# Shaping an antibody against ribosomal protein uL18

Our target is uL18, a protein of the large ribosomal subunit of Chlorobium luteolum. The site spans strands, loops and parts of helices, and mixes aromatic side chains with arginines.

Here is the target: MSKIDKASRRQKIKDRSRFSVAGTQEKPRLCVYRSLSQIYAQLIDDSGKKTIMAVSSMSKENKELKGSKTEVCHRVGKQIAEKALANGITNVVFDRNGFRYHGRIKALADGAREAGLIF

And here is our starting antibody Fv: VH: QVQLVQSGAEVKKPGASVKVSCKASGYDFEYYEIHWVRQAPGQGLEWMGYIFILMEDIKYHQNFKDRVTMTRDTSISTAYMELSRLRSDDTAVYYCARSGGAEVHYDGLVYWGQGTTVTVSS VL: DIVMSQSPSSLSASVGDRVTITCKSSQSIYDTDEDDNELAWYQQKPGKSPKLLIYWASKLASGVPDRFSGSGSGTDFTLTISSLQPEDFATYYCQQGLDLITFGQGTKLEIK

The two are predicted to dock like this:
């Protein structure tokens, strides 16, 4: 495979990955960001370039929570799912934002599914 | 391509304040943390804190919490760090750094600004 | 704060040498939630910003030559350069990310 073909192929793979994770108003993207110490979850309408809602482990209701990092993440997942359902959103596209589907990311997803989000 | 471009060098007297800017481009500014790290001449790296832009979630290292303020202006994709009551030992290069994301699969300090030299002298 | 101690503080070596730098944390930096070690290594040349080399103790960052490698777990970590090149003469820092962020004091690698 030539140097040009490799570069073109990598760009196509990247483009397909982003497209498969894109959200709409009807089926928004549940985007998860994990920092070194915190977890953030957002529902994003990519077509409108709009964040519909967000929850973090640093918010007032979560800031002093006791429990492991995975237990806090499970609660954050449950919280964003409850907000989504209250606004008529049940189906989302999960975007792990490149993080492994493991640990805190998995815990968040489990919490969201437990509360009724479908993805 | 991710870029962080910082404001220029500053010379300050003890007791003054300094506000360093960090202008971001090449990515969605709201979705990442901006960290601030300083380095005194001939010394190592010292973490000062971070701000998560979207929710303005801030954590300061306890050594700076009484004197540092981190803010942002999303309309111009710019983060700020202000350090007050400056002392001569605050003389350092101040860096902003962005956390990683999907493209690097690591949430630590991946992209760094060029640094801003702050000199505090009488 | 979790204290990160590097050894040695400085090191002289020749092009082609194998170099080992160690980093010890004051407590384990293994993240049981993520099943990884929250340790990174950075390279910094004079007048330049730090550059990420290694993360999660042993993962090579994009664009970093494979002569760099990282190992260790818990409290004891090692950065190895298998065959030094002229561009590798720099200061190296370890960094923990389990509880906020702390850097080691640095190891200056100089040409012999």
């Amino acid at each position: 495979m030539s140097k040009i073909d490799k570069a073109s192929r990598r760009q196509k793979i990247k483009d397909r990955s982003r497209f498969s994770v894109a959200g709409t108003q009807e089926k928004p993207r549940l985007c998860v960001y994990r920092s070194l110490s915190q977890i953030y979850a957002q529902l994003i309408d990519d077509s409108g370039k709009k964040t519909i809602m967000a929850v973090s482990s640093m918010s007032k209701e979560n800031k002093e929570l006791k429990g492991s990092k995975t237990e806090v993440c499970h609660r954050v997942g449950k919280q964003i799912a409850e907000k989504a359902l209250a606004n008529g959103i049940t189906n989302v596209v999960f975007d792990r934002n490149g993080f492994r589907y493991h640990g805190r990311i998995k815990a968040l997803a489990d919490g969201a599914r437990e509360a009724g989000l479908i993805f | 391509q991710v870029q962080l471009v910082q404001s220029g060098a500053e010379v300050k007297k003890p007791g003054a304040s300094v506000k360093v800017s960090c202008k971001a481009s090449g990515y969605d500014f709201e979705y990442y943390e901006i960290h601030w790290v300083r380095q005194a001449p001939g010394q190592g790296l010292e973490w000062m804190g971070y701000i998560f832009i979207l929710m303005e979630d801030i954590k300061y290292h306890q050594n700076f919490k009484d004197r540092v303020t981190m803010t942002r202006d999303t309309s111009i994709s710019t983060a700020y760090m202000e350090l007050s009551r400056l002392r001569s030992d605050d003389t350092a290069v101040y860096y902003c750094a962005r956390s990683g994301g999907a493209e690097v699969h690591y949430d630590g300090l991946v992209y760094w600004g060029q640094g801003t030299t702050v000199t505090v002298s009488s | 704060d979790i204290v990160m101690s590097q050894s040695p503080s400085s090191l002289s070596a020749s092009v082609g040498d194998r170099v080992t730098i160690t980093c010890k944390s004051s407590q384990s930096i293994y993240d049981t939630d993520e099943d990884d070690n929250e340790l990174a290594w950075y390279q910094q040349k004079p007048g330049k910003s730090p550059k990420l080399l290694i993360y999660w103790a042993s993962k090579l960052a994009s664009g970093v030559p494979d002569r760099f490698s990282g190992s260790g777990s818990g409290t004891d970590f090692t950065l190895t350069i298998s065959s030094l090149q002229p561009e590798d003469f720099a200061t190296y820092y370890c960094q923990q990310g389990l509880d906020l962020i702390t850097f080691g004091q640095g190891t200056k690698l100089e040409i012999k």

Every structure and outcome we discuss is computed, with no experimental check. Antibody residues carry HC or LC, for heavy or light chain, and the rest are the target's. Numbering is sequential along each chain.

## 1. HC M55I/D57E

With HC M55I/D57E, the complex is predicted to be more stable, so this becomes our working design. The starting antibody has no reliable placement. Now HC I55 rests against Y40, while HC E57 hydrogen-bonds to S35 and Y40 and touches Q38 and M58. Glutamate's longer reach may help, but we cannot separate the two substitutions.

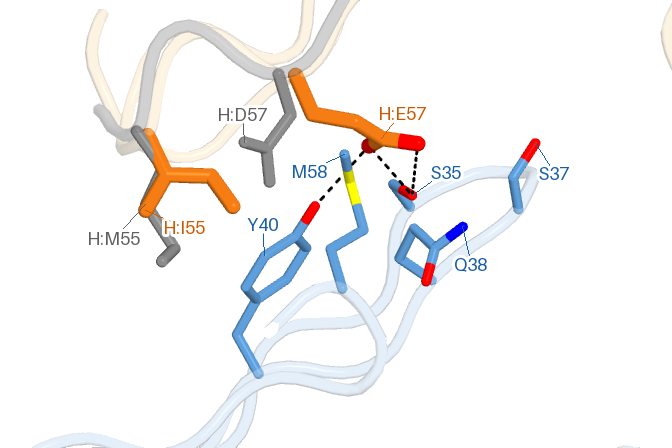
HC M55I/D57E near target S35, Q38 and Y40, with the old binder overlaid on the new pose, old side chains gray, new ones orange and target residues blue. Here and below, any dashes link polar atoms that lie close in one sampled model; the text goes by what most predictions agree on, which may be fewer bonds.

## 2. HC Y106F

Predicted binding for HC Y106F seems level with the working design, which we keep. Neither ring holds a lasting target contact, so the hydroxyl appears dispensable, although neighboring loop residues gain some packing.

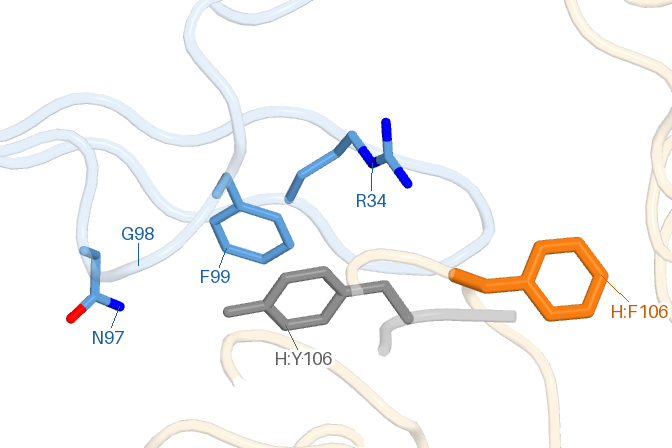
HC Y106F with target R34, N97, G98 and F99.

## 3. LC E34Y/D36R/G97R

For LC E34Y/D36R/G97R, computed affinity falls sharply. In the working design, LC E34 forms salt bridges with R34, R100 and R104, LC D36 pairs with R100, and LC G97 grazes L36. The variant cannot be placed with confidence. Removing acids and adding arginines probably turns attraction to this basic patch into repulsion.

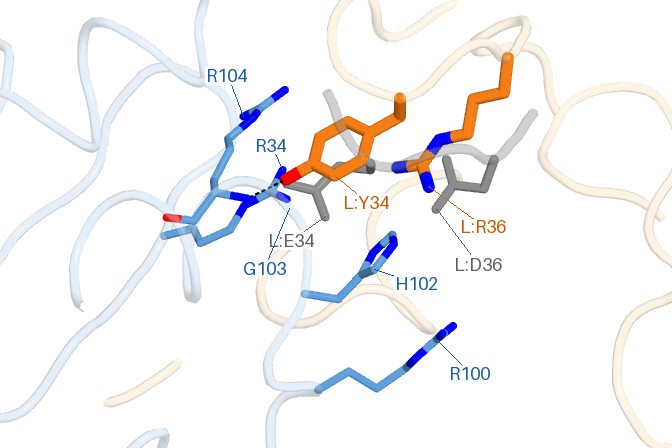
LC E34Y/D36R with target R34, R100, H102 and R104.

## 4. LC W56Q

Give the binder LC W56Q, and we expect a far less stable complex. The tryptophan lies against R100, and glutamine leaves no dependable pose. A broad aromatic face suits arginine, and a small amide presumably cannot replace it.

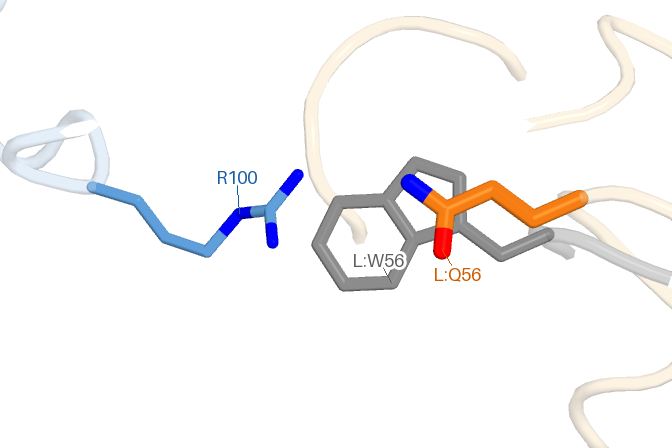
LC W56Q with target R100.

## 5. HC I55F

Modelled binding for HC I55F looks stronger, and we carry it forward. Isoleucine reaches only Y40, whereas phenylalanine meets Y33, Y40 and Q42, suggesting that a ring covers this strand surface better. The pose adjusts, and LC D31 gains a salt bridge to R104.

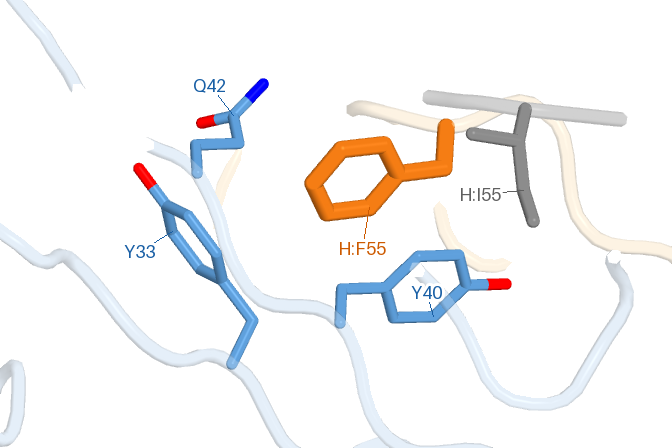
HC I55F with target Y33, Y40 and Q42.

## 6. HC E103V and LC E34W/W56Y

In silico, HC E103V with LC E34W/W56Y loses much affinity. Beforehand, HC E103 only brushes G98, and LC W56 by now only brushes R100, while LC E34 bridges to R34 and R104. The variant has no trustworthy pose. Losing LC E34 is the likeliest cause, though this round doesn't isolate it.

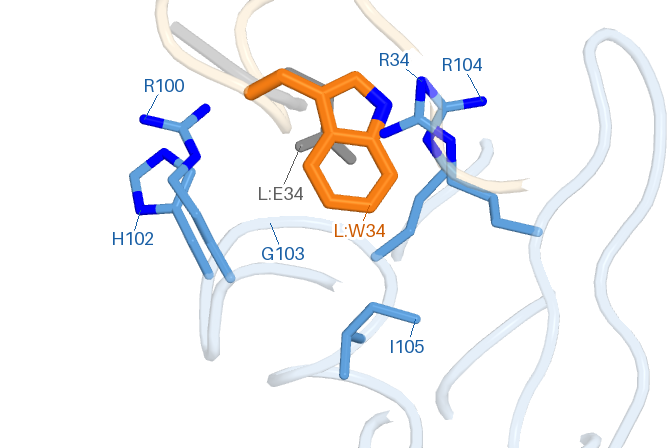
LC E34W, overlaid on the earlier pose, with target R34, R100, H102 and R104.

## 7. HC F55M/K59H

With HC F55M/K59H, the complex is predicted to be less stable. Methionine keeps Y40 but loses Y33 and Q42, histidine loosens the lysine's contact with S37, and the binder moves. Either loss of packing could matter.

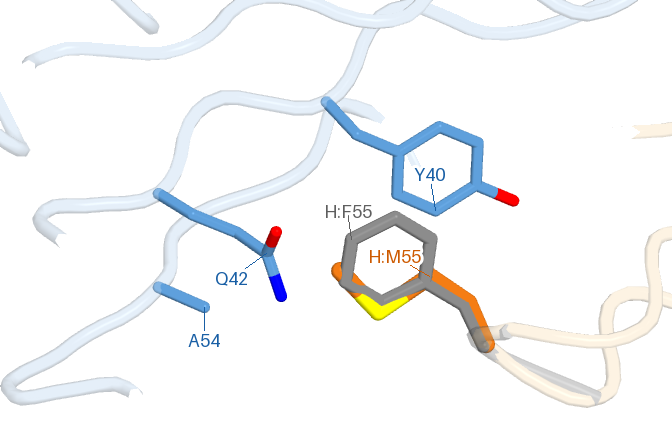
HC F55M with target Y40, Q42 and A54, the old binder overlaid on the new pose.

## 8. HC Y31F/L54D and LC I101D

Predicted binding for HC Y31F/L54D with LC I101D is far weaker. In the working design, HC Y31 leans on R18 and Y33, HC L54 on Y33, and LC I101 on L36. Afterwards, no clear pose emerges. Putting charges into two hydrophobic contacts is plausibly costly, since aspartate prefers water.

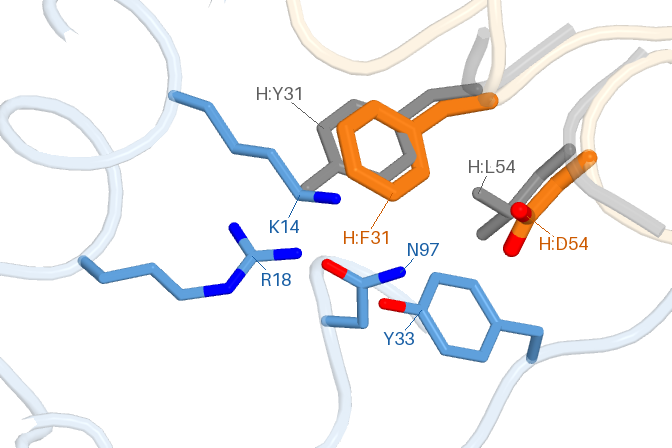
HC Y31F/L54D, overlaid on the earlier pose, with target R18 and Y33.

## 9. HC F55H/D107M and LC I101V

For HC F55H/D107M with LC I101V, computed affinity declines. The smaller, more polar histidine retains only Y40, valine scarcely reaches L36, and methionine loses the aspartate's faint contact there. As the pose changes, HC F52 also leaves Y33. Thinner packing seems a reasonable explanation.

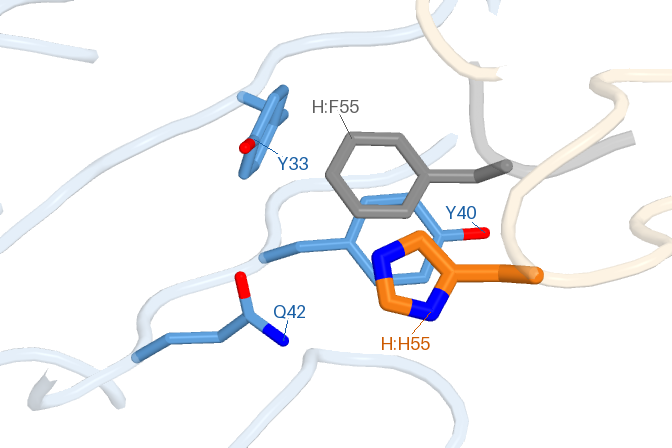
HC F55H with target Y33, Y40 and Q42.

## 10. HC F52A and LC D31P/L100I

Introduce HC F52A with LC D31P/L100I, and the modelled complex is much less stable. Alanine gives up most of the ring's packing against Y33, S35 and Y40, proline removes a salt bridge to R104, and LC position 100 stays marginal. The binder repositions, parting LC E34 from R34. New salt bridges from HC D107 apparently cannot compensate.

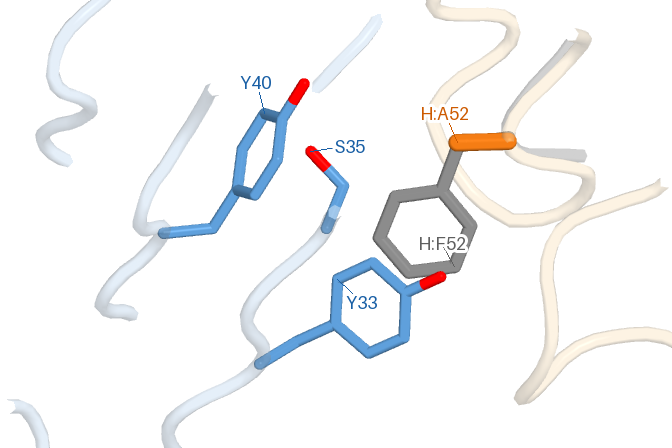
HC F52A with target Y33, S35 and Y40.

## 11. HC A102P and LC D36E/G97S

Predicted binding for HC A102P with LC D36E/G97S is stronger, and all three join the working design. Proline adds G98 to alanine's contact with F99. Glutamate, probably through its extra length, turns a glancing contact with R100 into a salt bridge. Serine, like glycine, hardly meets L36. HC D107 also pairs with R34 and R104, while LC D31 releases R104, so credit is uncertain.

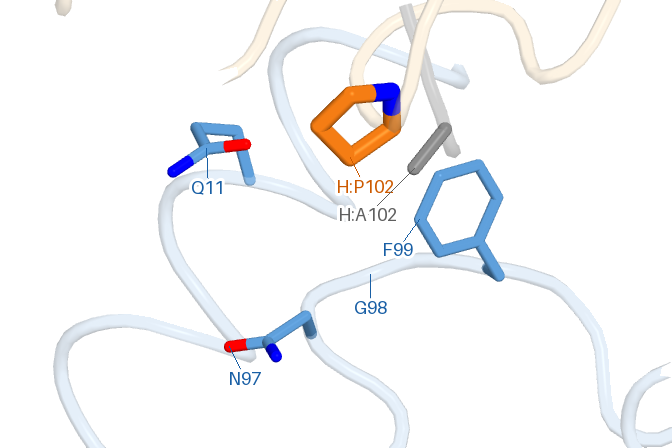
HC A102P with target N97, G98 and F99, the old binder overlaid on the new pose.

## 12. HC Y31L and LC K59S

In silico, affinity drops for HC Y31L with LC K59S. Leucine still contacts Y33, and LC position 59 has no stable contact either way, so local contacts explain little. The effect may be indirect: the pose moves, separating HC P102 from F99 and breaking HC H105's hydrogen bonds.

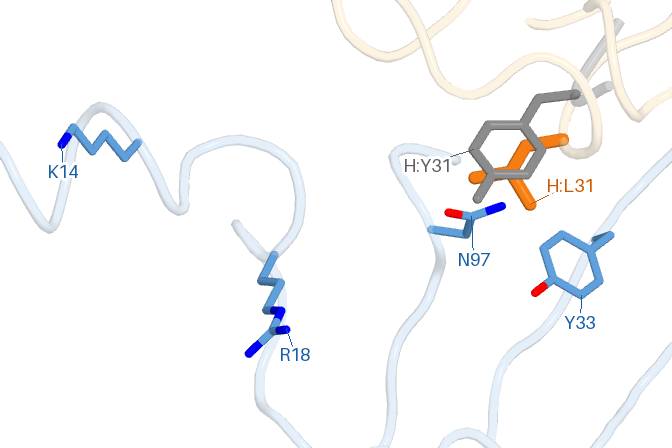
HC Y31L with target K14, R18, Y33 and N97.

## 13. HC E103D

With HC E103D, we expect a complex about as stable as before, and the working design stands. Neither acid engages the target consistently, which may be why length matters little.

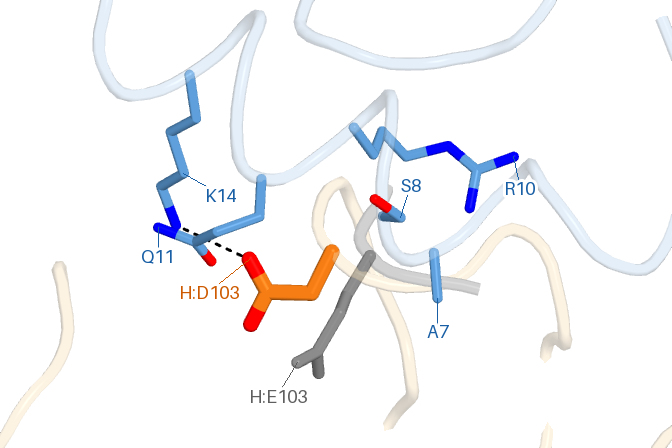
HC E103D with target R10, Q11 and K14.

## 14. HC E33W/E103W

Modelled binding for HC E33W/E103W looks far weaker. HC E33 sits against S35 and L36 and hydrogen-bonds to the L36 backbone, whereas HC E103 has no regular partner. The variant finds no convincing pose, perhaps because tryptophan at HC position 33 crowds that target loop.

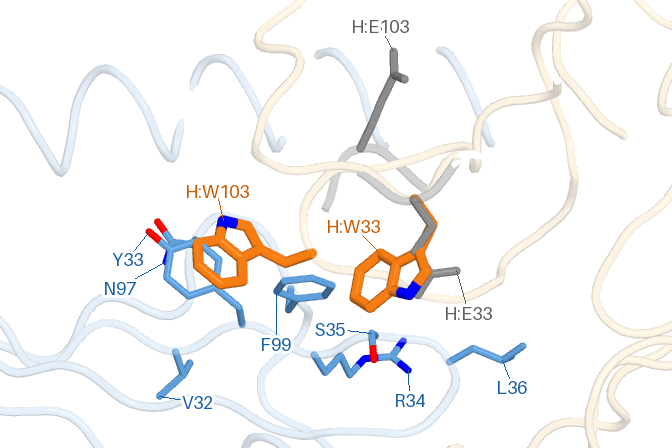
HC E33W/E103W, overlaid on the earlier pose, with target S35, L36, N97 and F99.

## 15. HC H105D/Y106I/D107G

For HC H105D/Y106I/D107G, computed affinity improves, and we adopt all three. HC I106 nestles against R34, S35 and F99, where tyrosine had no lasting contact. In exchange, HC H105's packing and hydrogen bonds disappear, as do HC D107's salt bridges, while LC D31 and LC D33 take up R104. Glycine's flexibility may let the isoleucine settle in, but that is inference.

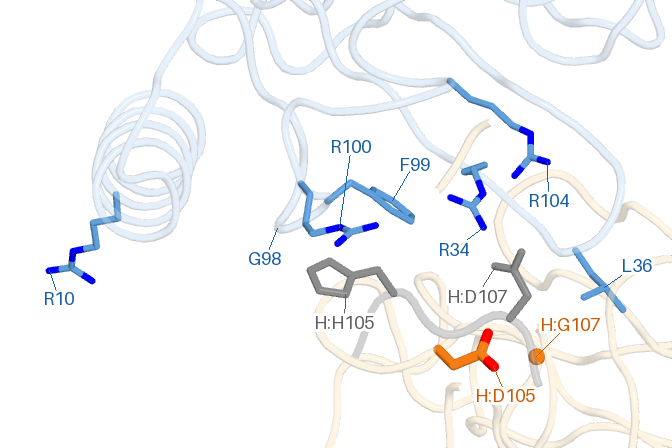
HC H105D/D107G with target R34, L36, F99, R100 and R104.

## What the target asks for

Our best design comes from round 15. It carries HC M55F/D57E/A102P/H105D/Y106I/D107G and LC D36E/G97S, has a confidently modelled interface, and is predicted to bind far better than the start.

Here is its sequence: VH: QVQLVQSGAEVKKPGASVKVSCKASGYDFEYYEIHWVRQAPGQGLEWMGYIFILFEEIKYHQNFKDRVTMTRDTSISTAYMELSRLRSDDTAVYYCARSGGPEVDIGGLVYWGQGTTVTVSS VL: DIVMSQSPSSLSASVGDRVTITCKSSQSIYDTDEDENELAWYQQKPGKSPKLLIYWASKLASGVPDRFSGSGSGTDFTLTISSLQPEDFATYYCQQSLDLITFGQGTKLEIK

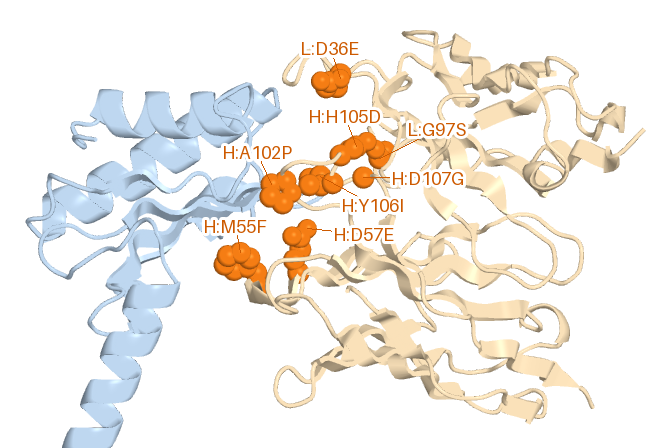
The final complex, with the target pale blue, the binder pale orange and side chains changed from the start as orange spheres.

So what do the predictions favor? Over target Y33 and Y40, they favor aromatic rings at HC 52 and HC 55, flanked by HC Y31 and HC L54. Around S35 to S37, they favor hydrogen bonds from HC E33, HC Y50 and HC E57, with hydrophobic LC I101 against L36. Near F99, they favor compact nonpolar residues, HC P102 and HC I106. Facing R34, R100 and R104, they favor an acidic loop centered on LC E34 and supported by LC D31, LC D33 and LC E36. LC W56 is worth retaining too, although its direct contact fades.

Much of this evidence comes from grouped substitutions. With that caution, the predictions argue against stripping those acids, shrinking the aromatic contacts, charging the hydrophobic ones, or adding bulk at HC 33.